Student: The target is proteasome assembly chaperone 3 from Gastropoda: MAASVDDTRSKFPVSTNQVAYEVNGIPSEIVVSQFTDKLFIVVTQYKKIGTVLQINKEVILDEMQQASTVYNIKVLLGKDEPLTHVIAKNLTSEINTNKQIILTVALKDSSPQTVKILKSLIKDCVC

The starting minibinder is: GKKSFIDLFSILWKLLGSSASLAEFAQVLYLFLKYFFSDDEERFATILKIFNETVEKYEKSGDLEAFAEDFFSKIRKYLRKQ

Co-folded model of the target and the binder:
Amino acid sequence: MAASVDDTRSKFPVSTNQVAYEVNGIPSEIVVSQFTDKLFIVVTQYKKIGTVLQINKEVILDEMQQASTVYNIKVLLGKDEPLTHVIAKNLTSEINTNKQIILTVALKDSSPQTVKILKSLIKDCVC
Amino acid sequence: GKKSFIDLFSILWKLLGSSASLAEFAQVLYLFLKYFFSDDEERFATILKIFNETVEKYEKSGDLEAFAEDFFSKIRKYLRKQ
């Protein structure tokens, strides 16, 4: 078997990294699956999918040609509340990718401390 | 909105249907079936049987659209009976 292109016609499954870790006493799982054009991230403390979000990071240049990153976050399934967007942005803030991110979030504990730990774990899984 | 597996499946299809192979779509679908249904062992076993049979039916052809339509139809019927 030879992988001569980067398309989805390969026989091999999508590249998937998974970690299970206890965060502040709560069993937590992170699964990252990498497609050619998308990055799927599951973060769960319930063994459930939870809220599904579409996240696009776009680079914008100001008049001095300085780059900044803007997050376009859309809730595809679940409650669309301001906290939902804050958590999604924080969880994915350290991921360096030009792919669209599909994030599913099911947290028992959405405290800043837990989100900070999960953010680091997600970054490590995306590697 | 009310969360349901049918809504989730429709979203997965919209996101992956034009770009994923059958194997790739099935891998992500399995992940979501596990997280959506694994707390009901009997229901999950039935859903996994449907999933595995449908994957086997289409794996040689690689026809993702036919797989998705067949699987969606079977799952919708099963869940409606519940």
């Amino acid at each position: 078997m030879a992988a001569s292109v980067d398309d989805t016609r390969s026989k091999f499954p999508v590249s998937t990294n998974q970690v299970a870790y206890e965060v502040n006493g709560i069993p937590s799982e992170i699964v990252v699956s990498q497609f050619t054009d998308k990055l799927f991230i599951v973060v769960t403390q319930y063994k459930k999918i939870g809220t599904v979000l579409q996240i696009n990071k776009e680079v914008i240049l100001d008049e001095m040609q300085q780059a900044s990153t803007v997050y376009n976050i859309k809730v595809l399934l679940g409650k669309d509340e301001p906290l939902t967007h804050v958590i999604a942005k924080n969880l994915t803030s350290e991921i360096n990718t030009n792919k669209q991110i599909i994030l599913t979030v099911a947290l028992k504990d959405s405290s800043p401390q837990t989100v900070k730990i999960l953010k680091s774990l997600i970054k490590d899984c995306v590697c | 909105g009310k969360k349901s597996f049918i809504d989730l499946f429709s979203i997965l299809w919209k996101l992956l249907g034009s770009s994923a192979s059958l194997a790739e779509f099935a891998q992500v679908l399995y992940l979501f079936l596990k997280y959506f249904f694994s707390d009901d062992e009997e229901r999950f076993a039935t859903i996994l049987k449907i999933f595995n049979e449908t994957v086997e039916k289409y794996e040689k052809s690689g026809d993702l659209e036919a797989f998705a339509e067949d699987f969606f139809s079977k799952i919708r019927k099963y869940l409606r009976k519940q």

Tutor: Every structure and effect on binding here is a computed prediction, presumably a reasonable guess, but not a measurement.

Student: What do K3Y and S21T do in the first round?

Tutor: They are predicted to strengthen binding greatly, giving a new incumbent. The binder's loop residue Lys3 only grazes target Gly50 and Leu77. Tyr3 rests against both, reaches Gly78, and hydrogen-bonds to the Gly50 backbone. Glycines leave backbone exposed, which plausibly suits a flat ring. Binder position 21 has no lasting contact either way, so Tyr3 is the likelier cause, though it isn't tested alone.

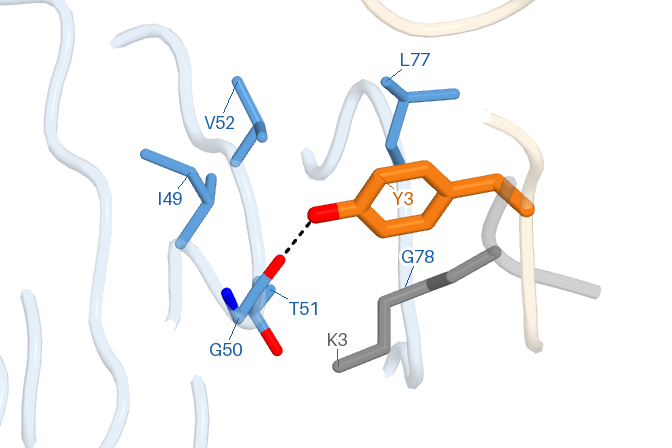
K3Y near target Gly50, Leu77 and Gly78, with the old side chain gray, the new one orange and target residues blue. These views use one predicted model apiece and draw its polar contacts as dashes; some don't hold up in repeat predictions, and the text doesn't count them.

Student: What about adding I11V and V28L?

Tutor: The pair comes out ahead in the prediction and joins the incumbent. On the binder's first helix, Val11 keeps isoleucine's contacts with target Leu76 and Leu77. On the second, Leu28 meets target Phe35 and Phe40, as valine does. These hydrophobic groups may fit more snugly, but their unchanged partners don't explain the gain.

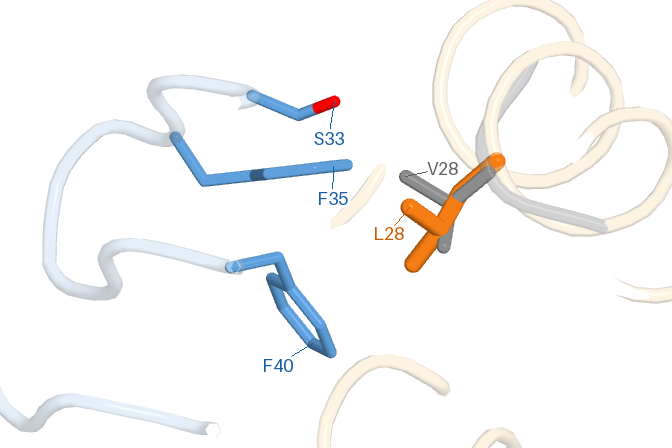
V28L beside target Ser33, Phe35 and Phe40.

Student: How do L15I and Q27G fare?

Tutor: They are predicted to weaken binding sharply, so the incumbent stays. Binder Ile15 still touches target Lys38, Phe40 and Ile102, but loses the backbone hydrogen bond to Lys38. Binder Gly27 gives up glutamine's hydrogen bonds to target Thr16 and the Val14 backbone, and glycine may also loosen the helix. Either edit could be responsible.

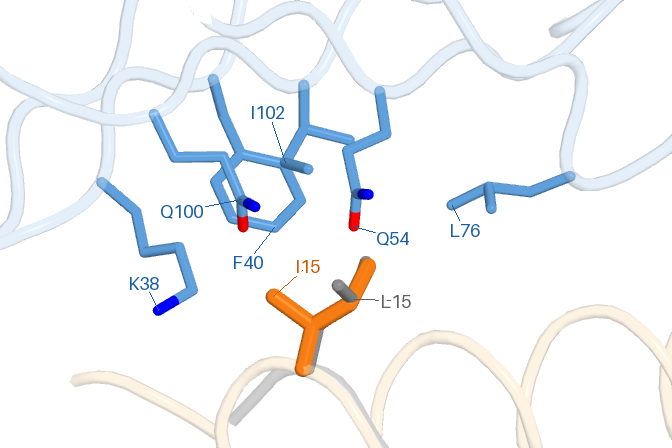
L15I among target Lys38, Phe40 and Ile102.

Student: And V11F with Y35Q?

Tutor: That variant falls far behind in the prediction and cannot be placed reliably on the target. The incumbent's Tyr35 hydrogen-bonds to target Glu29 and lies against Val42, Thr44, Lys47, Lys48 and Ile49. Glutamine probably cannot fill that space, while binder Phe11 may crowd target Leu76 and Leu77.

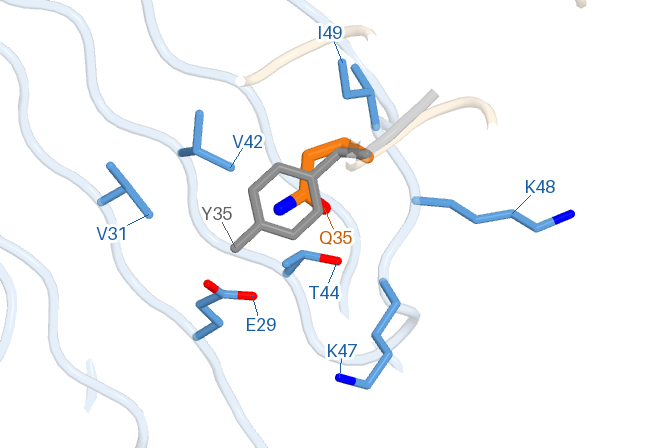
Y35Q with target Glu29, Val42, Thr44 and Ile49.

Student: What happens with A20L and F36W?

Tutor: Predicted binding weakens greatly. In the binder's loop, Leu20 makes fuller contact with target Phe35, but binder Trp36 loses the backbone hydrogen bond to target Lys48. Binder Leu15 also lets go of target Lys38 and Phe40, suggesting that the added bulk shifts the fit.

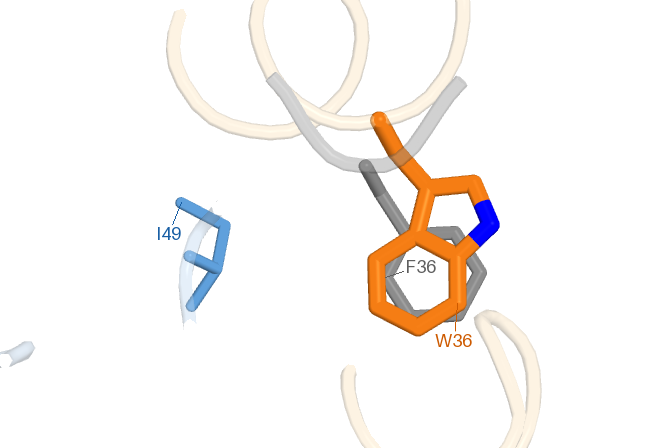
F36W beside target Ile49.

Student: Where do L8F and L28R lead?

Tutor: They come out far behind in the prediction, with no dependable bound arrangement. In the incumbent, Leu8 touches target Leu77, and Leu28 sits against target Phe35 and Phe40. Arginine would bring charge into that oily patch, and the larger binder Phe8 might clash.

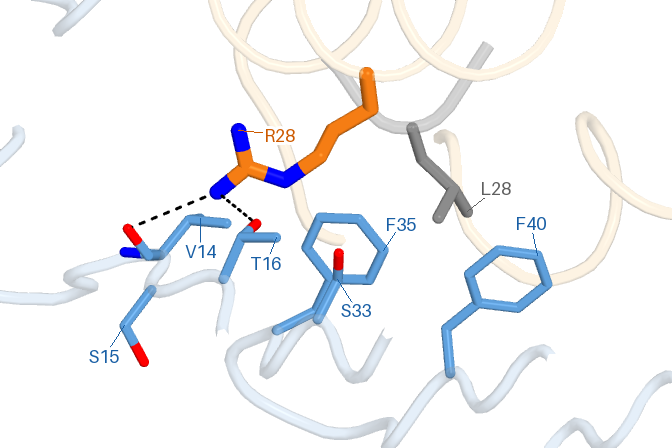
L28R near target Ser33, Phe35 and Phe40.

Student: What about the round with F36L and D39N?

Tutor: It is predicted to weaken binding substantially. Binder Leu36 trades a backbone hydrogen bond to target Lys48 for contact with Ile49. In the following binder loop, neutral Asn39 loses aspartate's salt bridge to that same lysine, and Ser38 releases target Lys47. The grip on this positively charged target loop seems to matter.

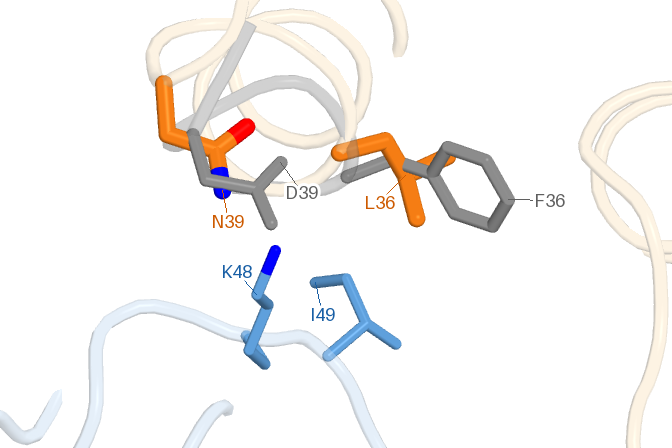
F36L and D39N beside target Lys48 and Ile49.

Student: How do L28I and S38W compare with the incumbent?

Tutor: They come out about level in the prediction and aren't kept. Binder Ile28 retains target Phe35 and Phe40, while binder Trp38, like serine, touches target Lys47 and hydrogen-bonds to its backbone. Preserving those contacts may be why both are tolerated.

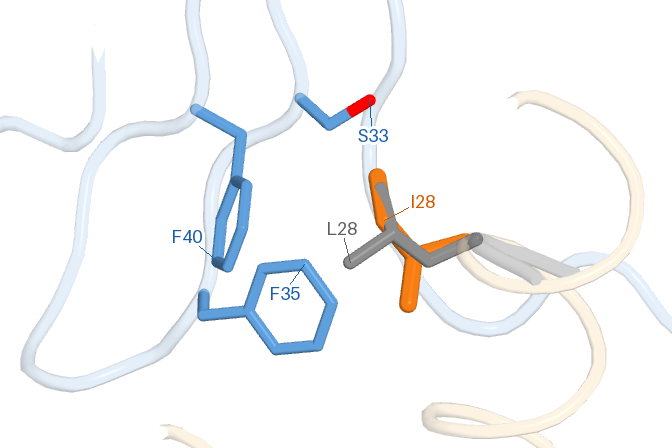
L28I with target Ser33, Phe35 and Phe40.

Student: And Y3I with F32Y?

Tutor: Predicted binding is essentially unchanged, so the incumbent stands. Binder Ile3 loses the hydrogen bond but still covers target Gly50, Leu77 and Gly78, hinting that a ring is optional. Binder Tyr32 keeps target Val42, Ile49 and Thr104, loses Phe40, and adds a hydrogen bond to Thr104. The two edits could also offset each other.

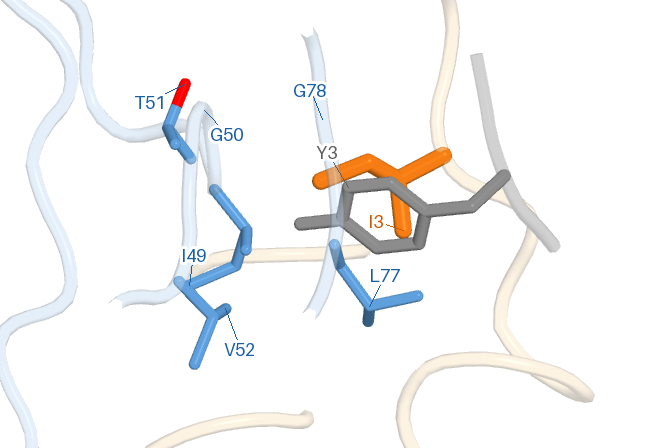
Y3I near target Gly50, Leu77 and Gly78.

Student: What comes of E24Q and L28P?

Tutor: They are predicted to weaken binding severely. Binder Gln24 keeps target Val14 but loses Pro13, and binder Pro28 keeps target Phe35 but loses Phe40. Proline also lacks the backbone hydrogen that a helix relies on, so it may distort the second helix.

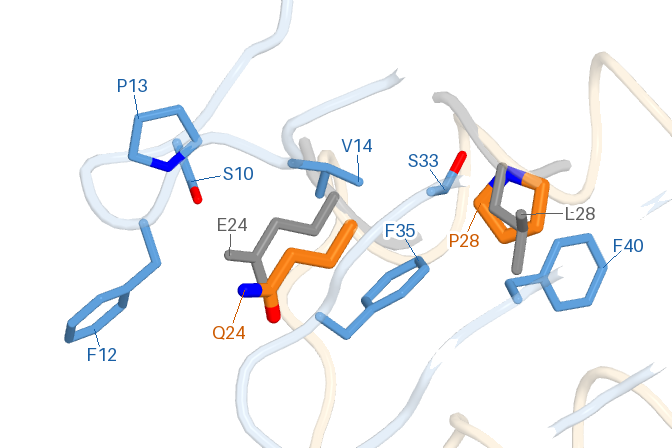
E24Q and L28P with target Pro13, Val14, Phe35 and Phe40.

Student: How about G1L and Y3T?

Tutor: The prediction puts them far behind. At the binder's tip, Leu1 only brushes target Lys79. Binder Thr3 keeps the hydrogen bond to target Gly50 and contact with Leu77, but no longer covers Gly50 and Gly78. Alongside the isoleucine result, this suggests that coverage matters more than the bond, although binder Ser38 also loses target Lys47.

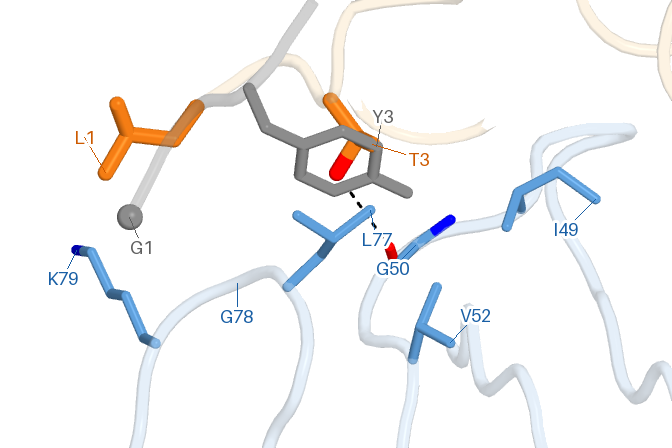
Y3T and G1L near target Gly50, Leu77, Gly78 and Lys79.

Student: What do G1T and D39L do?

Tutor: Binding is expected to weaken greatly. Binder Thr1 gains contact with target Lys79. Binder Leu39 leans on target Lys47 but cannot form the salt bridge to Lys48, and binder Ser38 again loses its hold. Nonpolar contact appears to be a poor substitute for that charge pair.

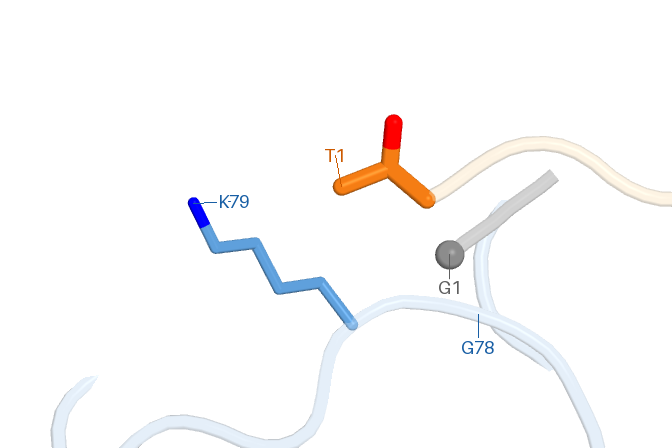
G1T beside target Gly78 and Lys79.

Student: And A20V with E24Y?

Tutor: They trail by a wide margin in the prediction. Binder Val20 settles against target Phe35, and binder Tyr24 adds target Phe12 to Pro13 and Val14. However, binder Leu15, Gln27 and Phe32 lose their packing against target Phe40, Val14 and Thr104, respectively. Gains at the edge may come at the center's expense.

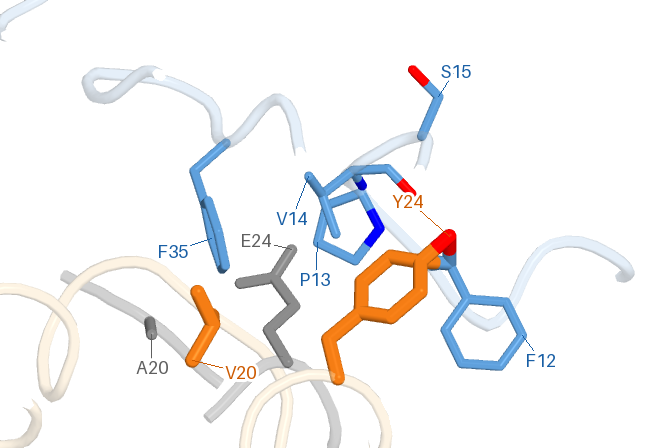
E24Y and A20V with target Phe12, Pro13, Val14 and Phe35.

Student: What is the outcome for L16F and D39E?

Tutor: They are predicted to weaken binding. Binder Phe16 keeps target Phe35 but exchanges Phe40 for Lys38. Binder Glu39 preserves the salt bridge to target Lys48 without nestling against it. Binder Leu15 and Leu31 also lose target Phe40 and Val31, respectively, so size may count even when the chemistry is similar.

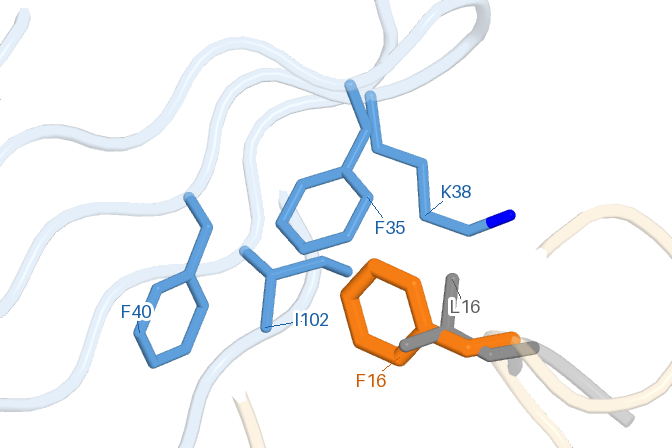
L16F among target Phe35, Lys38 and Phe40.

Student: How does a round of L15F and Y35L go?

Tutor: It comes out far behind in the prediction, and the binder's placement is uncertain. Binder Leu35 lacks the hydroxyl that tyrosine offers target Glu29, while binder Phe15 may be too large beside target Phe40 and Ile102. Neither effect is isolated.

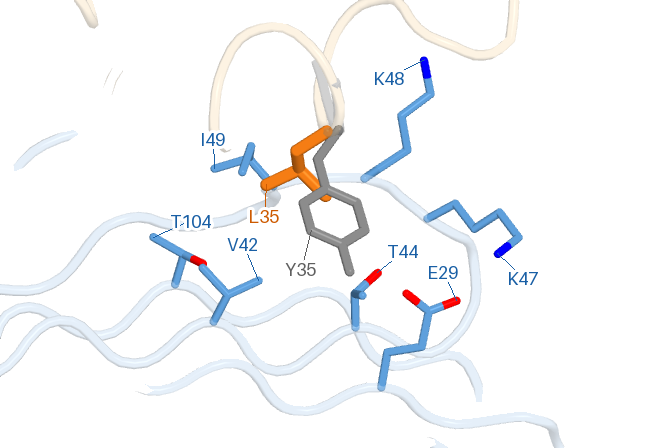
Y35L, laid onto the earlier design's pose, near target Glu29, Val42, Thr44 and Ile49.

Student: What about V11M and A23M?

Tutor: The prediction is roughly a tie, and the incumbent remains. Binder Met11 adds target Val52 to Leu76 and Leu77, and binder Met23 extends beyond target Pro13 to Lys11 and Phe12. The extra contacts bring no clear benefit, perhaps because holding flexible methionines still has a cost.

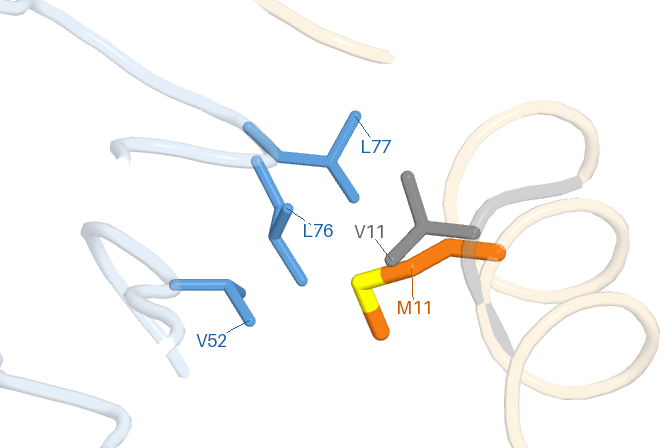
V11M beside target Val52, Leu76 and Leu77.

Student: Which design is best overall?

Tutor: The one carrying K3Y, I11V, S21T and V28L, which comes out far ahead of the start in the prediction and has a confidently modelled interface: GKYSFIDLFSVLWKLLGSSATLAEFAQLLYLFLKYFFSDDEERFATILKIFNETVEKYEKSGDLEAFAEDFFSKIRKYLRKQ

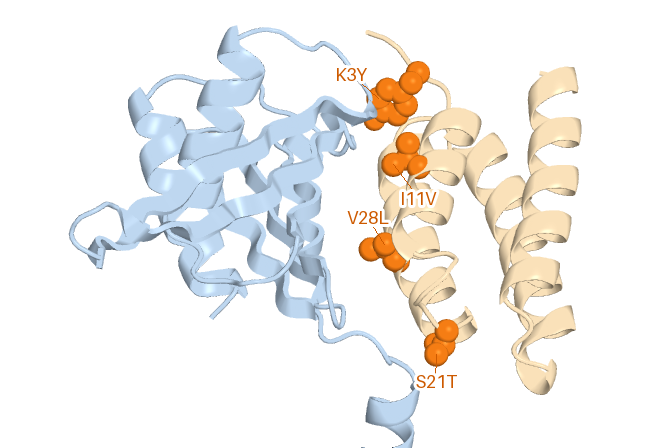
The whole final complex, with the target pale blue, the binder pale orange and side chains that differ from the start as orange spheres.

Student: So what does this target want from a binder?

Tutor: Since the edits come in pairs, the lessons for single positions are inferences. The predictions favor a hydrophobic center, with binder Leu15, Leu16, leucine or isoleucine at 28, and an aromatic ring at 32 covering the surface around target Phe35, Phe40 and Val42. Binder Leu8 and a nonpolar residue at 11 cover target Leu77, and a substantial side chain at binder position 3, tyrosine or isoleucine, extends that patch over target Gly50 and Gly78.

Around this, they favor polar anchors: binder Gln27 for target Val14 and Thr16, binder Tyr35 for target Glu29, and the binder's Phe36 backbone and Asp39 charge for target Lys48. They argue against glycine or proline in the second helix, charge at 28, a small residue at 3, and replacing those anchors. Variants with phenylalanine at binder positions 8, 11, 15 or 16, or more bulk at 20, also fall behind, so added contact seems not to pay when it displaces the contacts already there.